Researcher: The target is the Tol-pal system-associated acyl-CoA thioesterase from Gammaproteobacteria: MFVWPVRVYYEDTDSGGVVYYANYLKFMERARTEWLRARGLEQDALLQEQRVMFAVRSLTVDYRRPARFNDLLVVNSRIVEAGGASFLFGQTIQRDASAEILCSARVRVACIDAETFRVRRVPRQLRETRGDCR

The starting design is a 73-residue minibinder: SEVLRILDNLHGLGRIGWLQSVFIDFDTGYVEIHLKRGRRRAVLVANSPAEANRALDVFLPRAQRRYDRERAQ

Backbone model:
Amino acid sequence: MFVWPVRVYYEDTDSGGVVYYANYLKFMERARTEWLRARGLEQDALLQEQRVMFAVRSLTVDYRRPARFNDLLVVNSRIVEAGGASFLFGQTIQRDASAEILCSARVRVACIDAETFRVRRVPRQLRETRGDCR
Amino acid sequence: SEVLRILDNLHGLGRIGWLQSVFIDFDTGYVEIHLKRGRRRAVLVANSPAEANRALDVFLPRAQRRYDRERAQ
Repeated sequence: MFVWPVRVYYEDTDSGGVVYYANYLKFMERARTEWLRARGLEQDALLQEQRVMFAVRSLTVDYRRPARFNDLLVVNSRIVEAGGASFLFGQTIQRDASAEILCSARVRVACIDAETFRVRRVPRQLRETRGDCR
Repeated sequence: SEVLRILDNLHGLGRIGWLQSVFIDFDTGYVEIHLKRGRRRAVLVANSPAEANRALDVFLPRAQRRYDRERAQ
């Protein structure tokens, strides 16, 4: 389980202090970016050196309770399923103090050739980390 | 973009407590929006983000008016 903290600022919220639903996706995207970085994969280097980029193919989000201004959130990320050309991320956003789950998601991400936009095999380092699904 | 508009519409549904979940397939543009109100459940299905937004543009103002009436009682 990979954990990434996010503080909610006013800029993330509507006039009532409730986080915009689009921003949950941004928090989760940041967590996936840091998941890659923690595994030694810098996305700019992947693009420049290997012509590799990652793209979201599908997502499901279950919304339970709103996040609010000044909440300290944790985004939990794990690999639920690993394929040759894609990963299925399982992510939750929780309030840090209470461990209350605010939303949960499944996000399928594919490895894409940056010039042809066709699907290609995930980098070998990621193929060797299938155990992270647990 | 049309996906960002979906998320704006979903925020409105979430504020009145009617949103359960969303699924988006970016390859096909297929969208499912699962709604709740008390024990009632409904699914809005669309074959593109634009179709989803057209349905939400009709649905959300009606949902908001119903919510407002129920609170005024």

How does it sit?

Modeller: All structures and binding outcomes here are model predictions, not experimental findings. The binder's first strand pairs with a target strand, with backbone hydrogen bonds from binder Gln20, Val22, Ile24 and the loop residue Phe26 to target Tyr63, Val61, Leu59 and Arg57, respectively. Binder Asp27 forms a salt bridge with that arginine. On the binder's first helix, Leu7 rests on target Ala22 and Leu25, while His11 and Arg15 reach the target loop carrying Asp14 and Val18. This design is the first incumbent.

Researcher: What does H11W do?

Modeller: Binder His11 hydrogen-bonds to target Asp14 and lies against Val18, Tyr20 and Tyr21. The variant is a far poorer predicted binder. Tryptophan touches only target Asp14 and Tyr20, without the hydrogen bond, so the larger ring probably cannot adopt histidine's geometry.

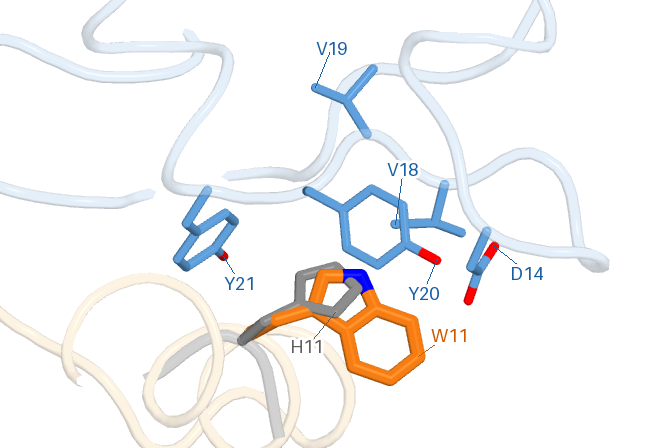
H11W, with the old side chain in gray, the new one in orange, and target Asp14, Val18, Val19, Tyr20 and Tyr21 in blue. Each close-up shows one of several predicted models, with close polar atoms joined by dashes; a bond that most other predictions lack is treated as absent in the text.

Researcher: And N9Q, on the same helix?

Modeller: Binder Asn9 has no lasting contact with the target. Predicted affinity increases, and this variant becomes the incumbent. Glutamine makes no lasting contact either, and binder Asp27 loses its packing against target Arg57, so the interface does not explain the gain. Glutamine's greater preference for helices may contribute.

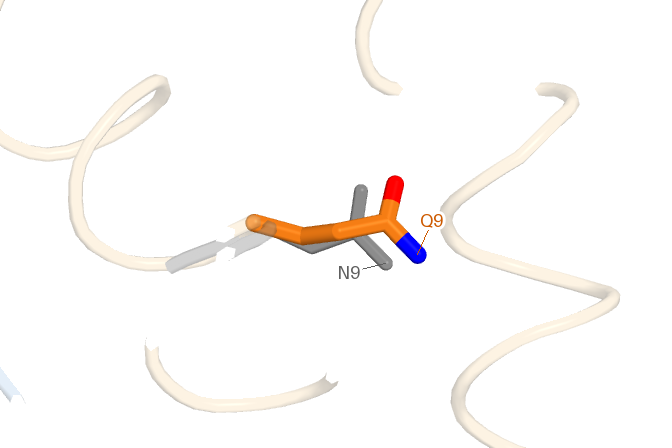
N9Q, with no target residue near enough to draw.

Researcher: What about F23R?

Modeller: Phe23, on the binder's first strand, lies over target Ser58 and Thr60. Computed binding is about the same, so the incumbent stays. Arginine keeps the contact with target Thr60, and binder Ile24 now leans on target Leu59. An aromatic ring seems dispensable here.

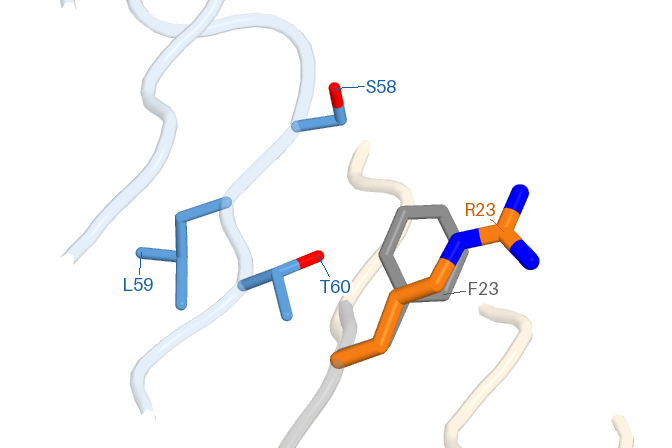
F23R beside target Ser58, Leu59 and Thr60.

Researcher: How does H11L fare?

Modeller: In the incumbent, binder His11 hydrogen-bonds to target Asp14 and the backbone of Tyr21, and touches Val18, Tyr20 and Tyr21. The mutation brings a large predicted loss. Leucine still meets both tyrosines, and binder Leu10 reaches target Tyr21, but the hydrogen bonds are gone. Nonpolar contact apparently cannot replace them.

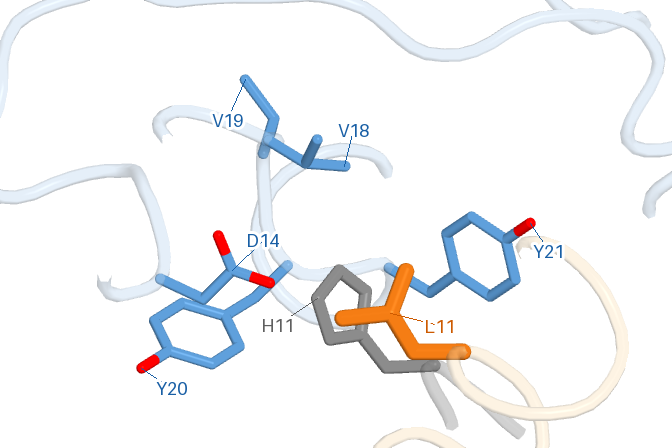
H11L among target Asp14, Val18, Tyr20 and Tyr21.

Researcher: And H11F?

Modeller: It replaces the same histidine, with its bonds to target Asp14 and the Tyr21 backbone. Computed binding goes down. Phenylalanine fits broadly against target Asp14, Val18, Val19, Tyr20 and Tyr21, which may soften the loss relative to leucine or tryptophan, but its ring offers the carboxylate no hydrogen bond.

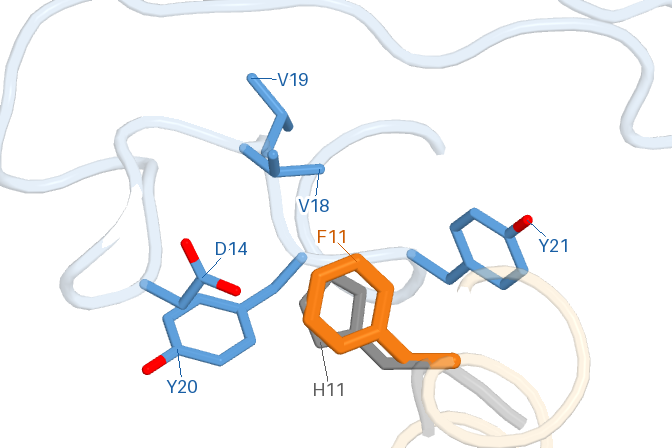
H11F with target Asp14 and Val18 through Tyr21.

Researcher: What happens with S21H?

Modeller: Binder Ser21, in the paired strand, sits against target Asp62. Predicted affinity decreases sharply. Histidine touches the same aspartate, while binder Phe23 loses contact with target Thr60. The bigger side chain may disturb the strand's fit, though these small shifts hardly explain so large a loss.

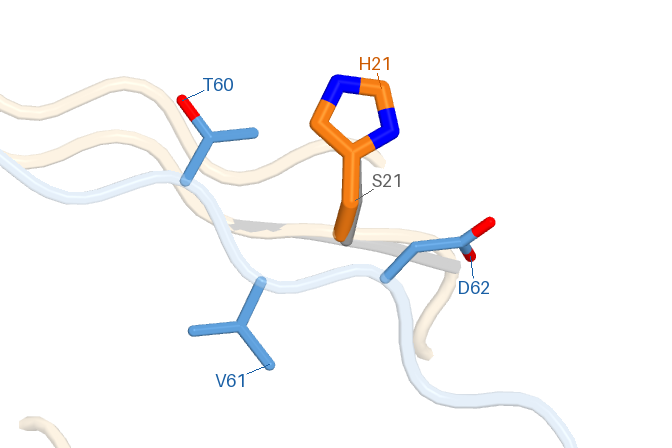
S21H across from target Thr60, Val61 and Asp62.

Researcher: What about G14Y?

Modeller: Gly14, in the binder's first helix, only grazes target Tyr21. This variant is a much poorer predicted binder. Tyrosine reaches target Val18, Tyr24, Tyr63 and Pro66 and hydrogen-bonds to Tyr24, and some packing is added elsewhere. However, binder His11 comes off target Val18, and binder Phe23 off target Thr60. Making room for the ring probably displaces the binder, at a cost the new contacts do not repay.

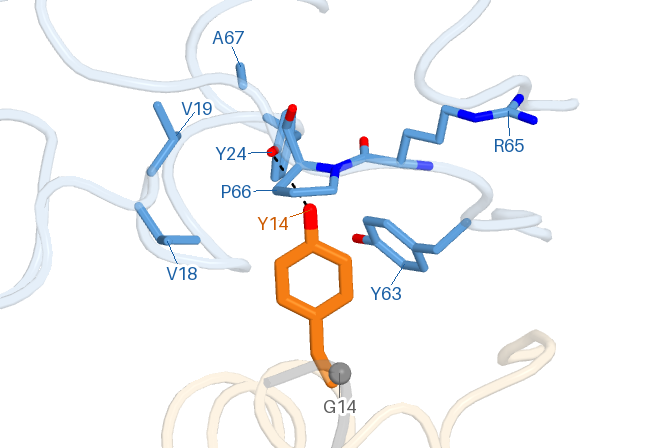
G14Y with target residues including Val18, Tyr24, Tyr63 and Pro66.

Researcher: What does R71L do?

Modeller: Arg71, on the binder's second helix, makes no persistent target contact. Computed binding goes up, and the mutation joins N9Q in the incumbent. Leucine also stays off the target, but the interface shifts. Binder Leu10 and Gln20 engage target Tyr21, the glutamine with a hydrogen bond. Meanwhile binder His11 loses its bond to that tyrosine's backbone, and binder Leu19 leaves target Tyr21 and Tyr63. The effect is presumably indirect, and its cause is unclear.

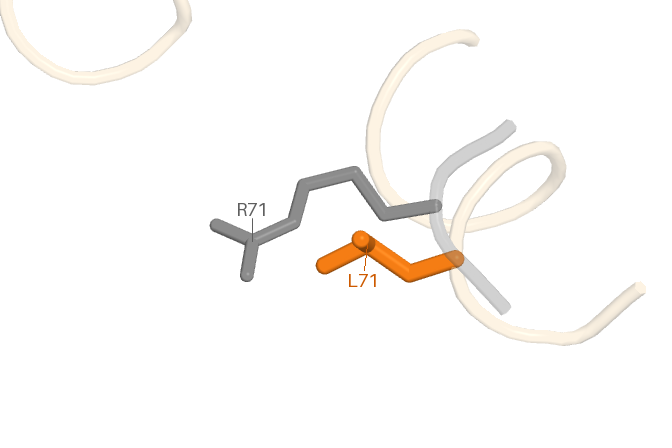
R71L, with no target residue within drawing range.

Researcher: And L4M?

Modeller: Binder Leu4, early in the first helix, just brushes target Ala22. The result is a predicted loss. Methionine brushes the same alanine. Binder Leu10 and Gln20 let go of target Tyr21, while binder Leu19 returns to target Tyr21 and Tyr63 and binder Ser21 settles against target Asp62. This partly reverses the shift seen with R71L, which might account for the loss.

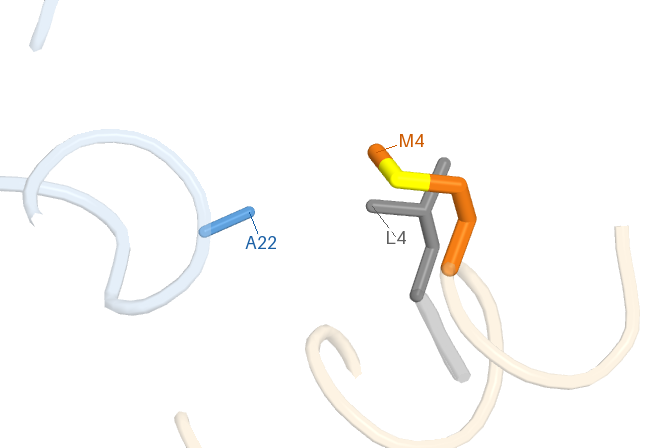
L4M near target Ala22.

Researcher: How about H11R?

Modeller: Binder His11 still bonds to target Asp14 and touches Val18, Tyr20 and Tyr21. Predicted affinity is essentially unchanged, and histidine stays. Arginine keeps both tyrosine contacts and forms a salt bridge with target Asp14, while binder Arg15 loses its own. Of the replacements at this position, only arginine keeps a polar bond to the aspartate and only it avoids a loss, which suggests that this bond matters.

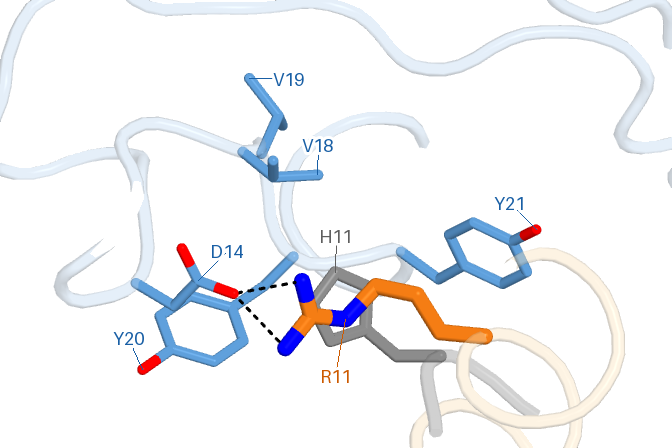
H11R beside target Asp14, Val18, Tyr20 and Tyr21.

Researcher: What comes of D25E?

Modeller: Asp25, on the binder's first strand, has only glancing contact with target Arg57 and Ser58. Computed binding holds level, and the mutation is not kept. Glutamate is just as marginal, so the extra reach appears to add nothing.

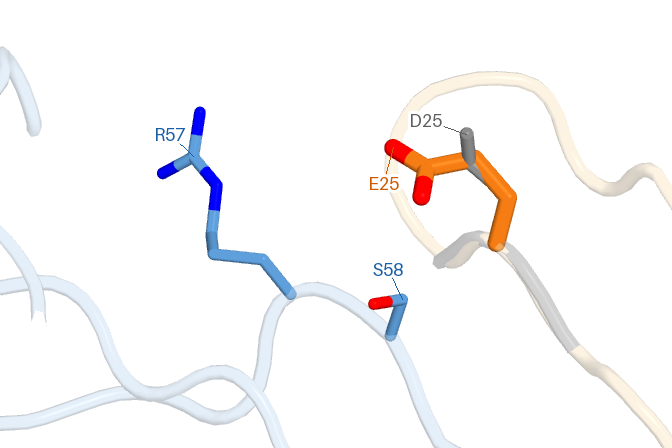
D25E near target Arg57 and Ser58.

Researcher: And R15H?

Modeller: Binder Arg15 forms a salt bridge with target Asp14. The variant is a comparable predicted binder, so arginine remains. Histidine hydrogen-bonds to target Asp14 and touches Val18, which plausibly offsets the missing salt bridge.

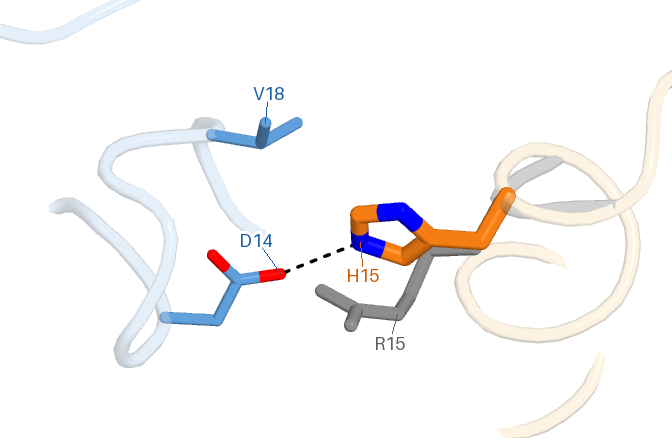
R15H with target Asp14 and Val18.

Researcher: What does Q20V do?

Modeller: Binder Gln20 touches and hydrogen-bonds to target Tyr21, and its backbone pairs with target Tyr63. There is a predicted gain, making this variant the incumbent. Valine keeps the backbone bond and nestles against both tyrosines, and binder Arg15 picks up target Val18. A branched, nonpolar side chain suits both a strand and an aromatic surface, which probably outweighs the lost hydrogen bond.

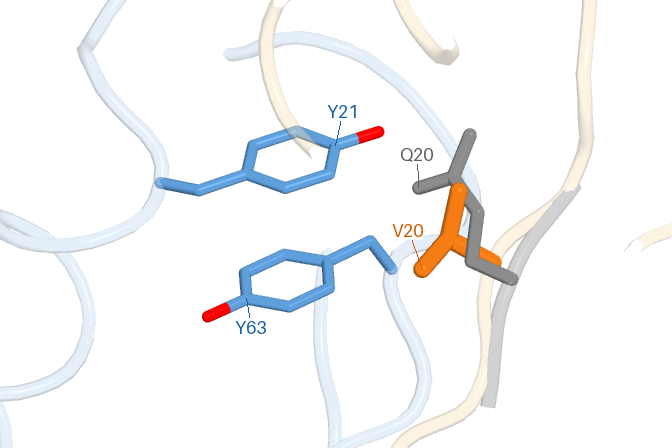
Q20V beside target Tyr21 and Tyr63.

Researcher: How does F23H fare?

Modeller: Binder Phe23 now rests on target Ser58 and Leu59. Predicted affinity hardly moves, and the incumbent stands. Histidine hydrogen-bonds to target Thr60 and the Leu59 backbone, while binder His11 and Arg15 lose touch with target Val18. It looks like an even trade of packing for polar bonds.

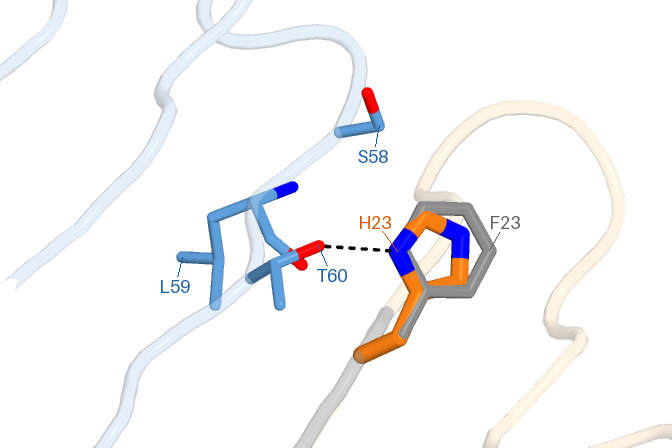
F23H across from target Ser58, Leu59 and Thr60.

Researcher: What about V22L?

Modeller: Binder Val22 pairs with target Val61 through the backbone. Computed binding is much the same, so valine stays. Leucine keeps that bond and adds packing against target Val61, but binder Phe26 slips off target Leu59, perhaps cancelling any benefit.

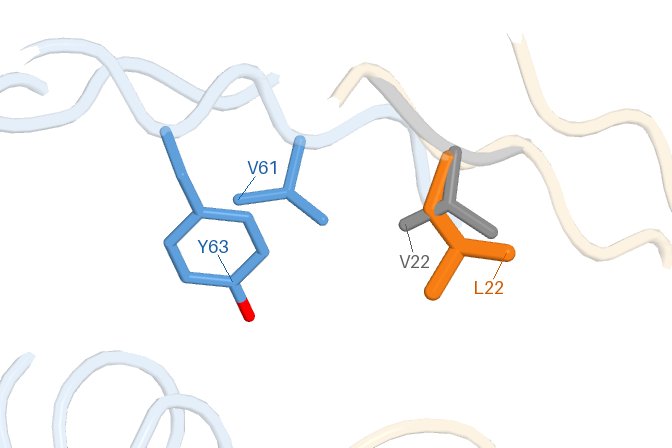
V22L with target Val61 and Tyr63.

Researcher: And L4D?

Modeller: Binder Leu4 only skims target Ala22. There is no clear predicted change, and the mutation is not carried forward. Aspartate has no stable target contact. The light touch therefore seems dispensable, and the loss with methionine was more likely indirect.

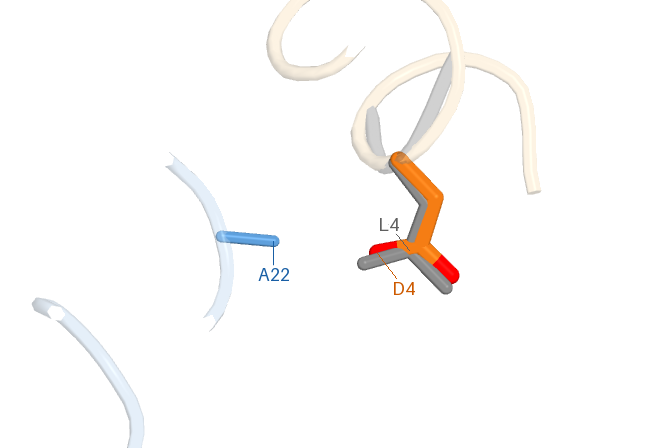
L4D near target Ala22.

Researcher: Which design is best overall?

Modeller: The one carrying N9Q, Q20V and R71L: SEVLRILDQLHGLGRIGWLVSVFIDFDTGYVEIHLKRGRRRAVLVANSPAEANRALDVFLPRAQRRYDRELAQ

It is a far better predicted binder than the start, and its interface is modelled with confidence.

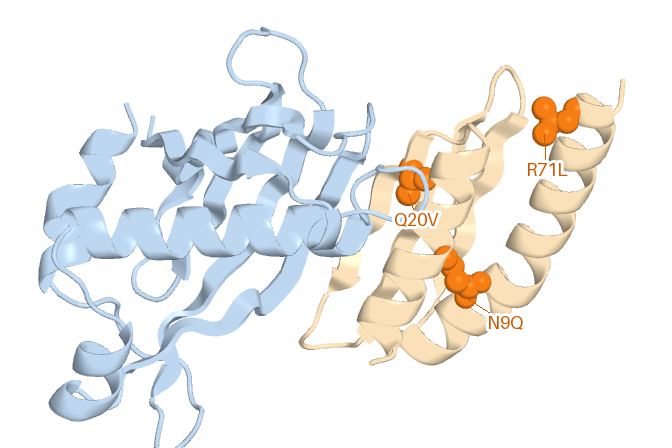
The whole final complex, with the target in pale blue, the binder in pale orange and the side chains changed by N9Q, Q20V and R71L as orange spheres.

Researcher: What does this target want from a binder?

Modeller: The predictions favor a strand paired along target Arg57 to Tyr63, through the backbones of binder positions 20, 22, 24 and 26. They prefer nonpolar valine to glutamine at binder position 20, against target Tyr21 and Tyr63, and small serine at binder position 21, which in the final design hydrogen-bonds to target Asp62. Binder position 22 accepts valine or leucine, and 23 accepts phenylalanine, arginine or histidine. Binder Phe26 covers target Val56 to Leu59, and binder Asp27 pairs with target Arg57, though no variant tests either.

On the binder's helix, Leu7 and Leu10 supply nonpolar contact, and the predictions favor side chains that bond to target Asp14, with histidine or arginine serving at position 11 or 15. Away from the interface, they favor binder Gln9 and Leu71. They disfavor leucine, phenylalanine or tryptophan at binder position 11, methionine at 4, and the added bulk of tyrosine at 14 or histidine at 21, even where the larger residue touches more of the target.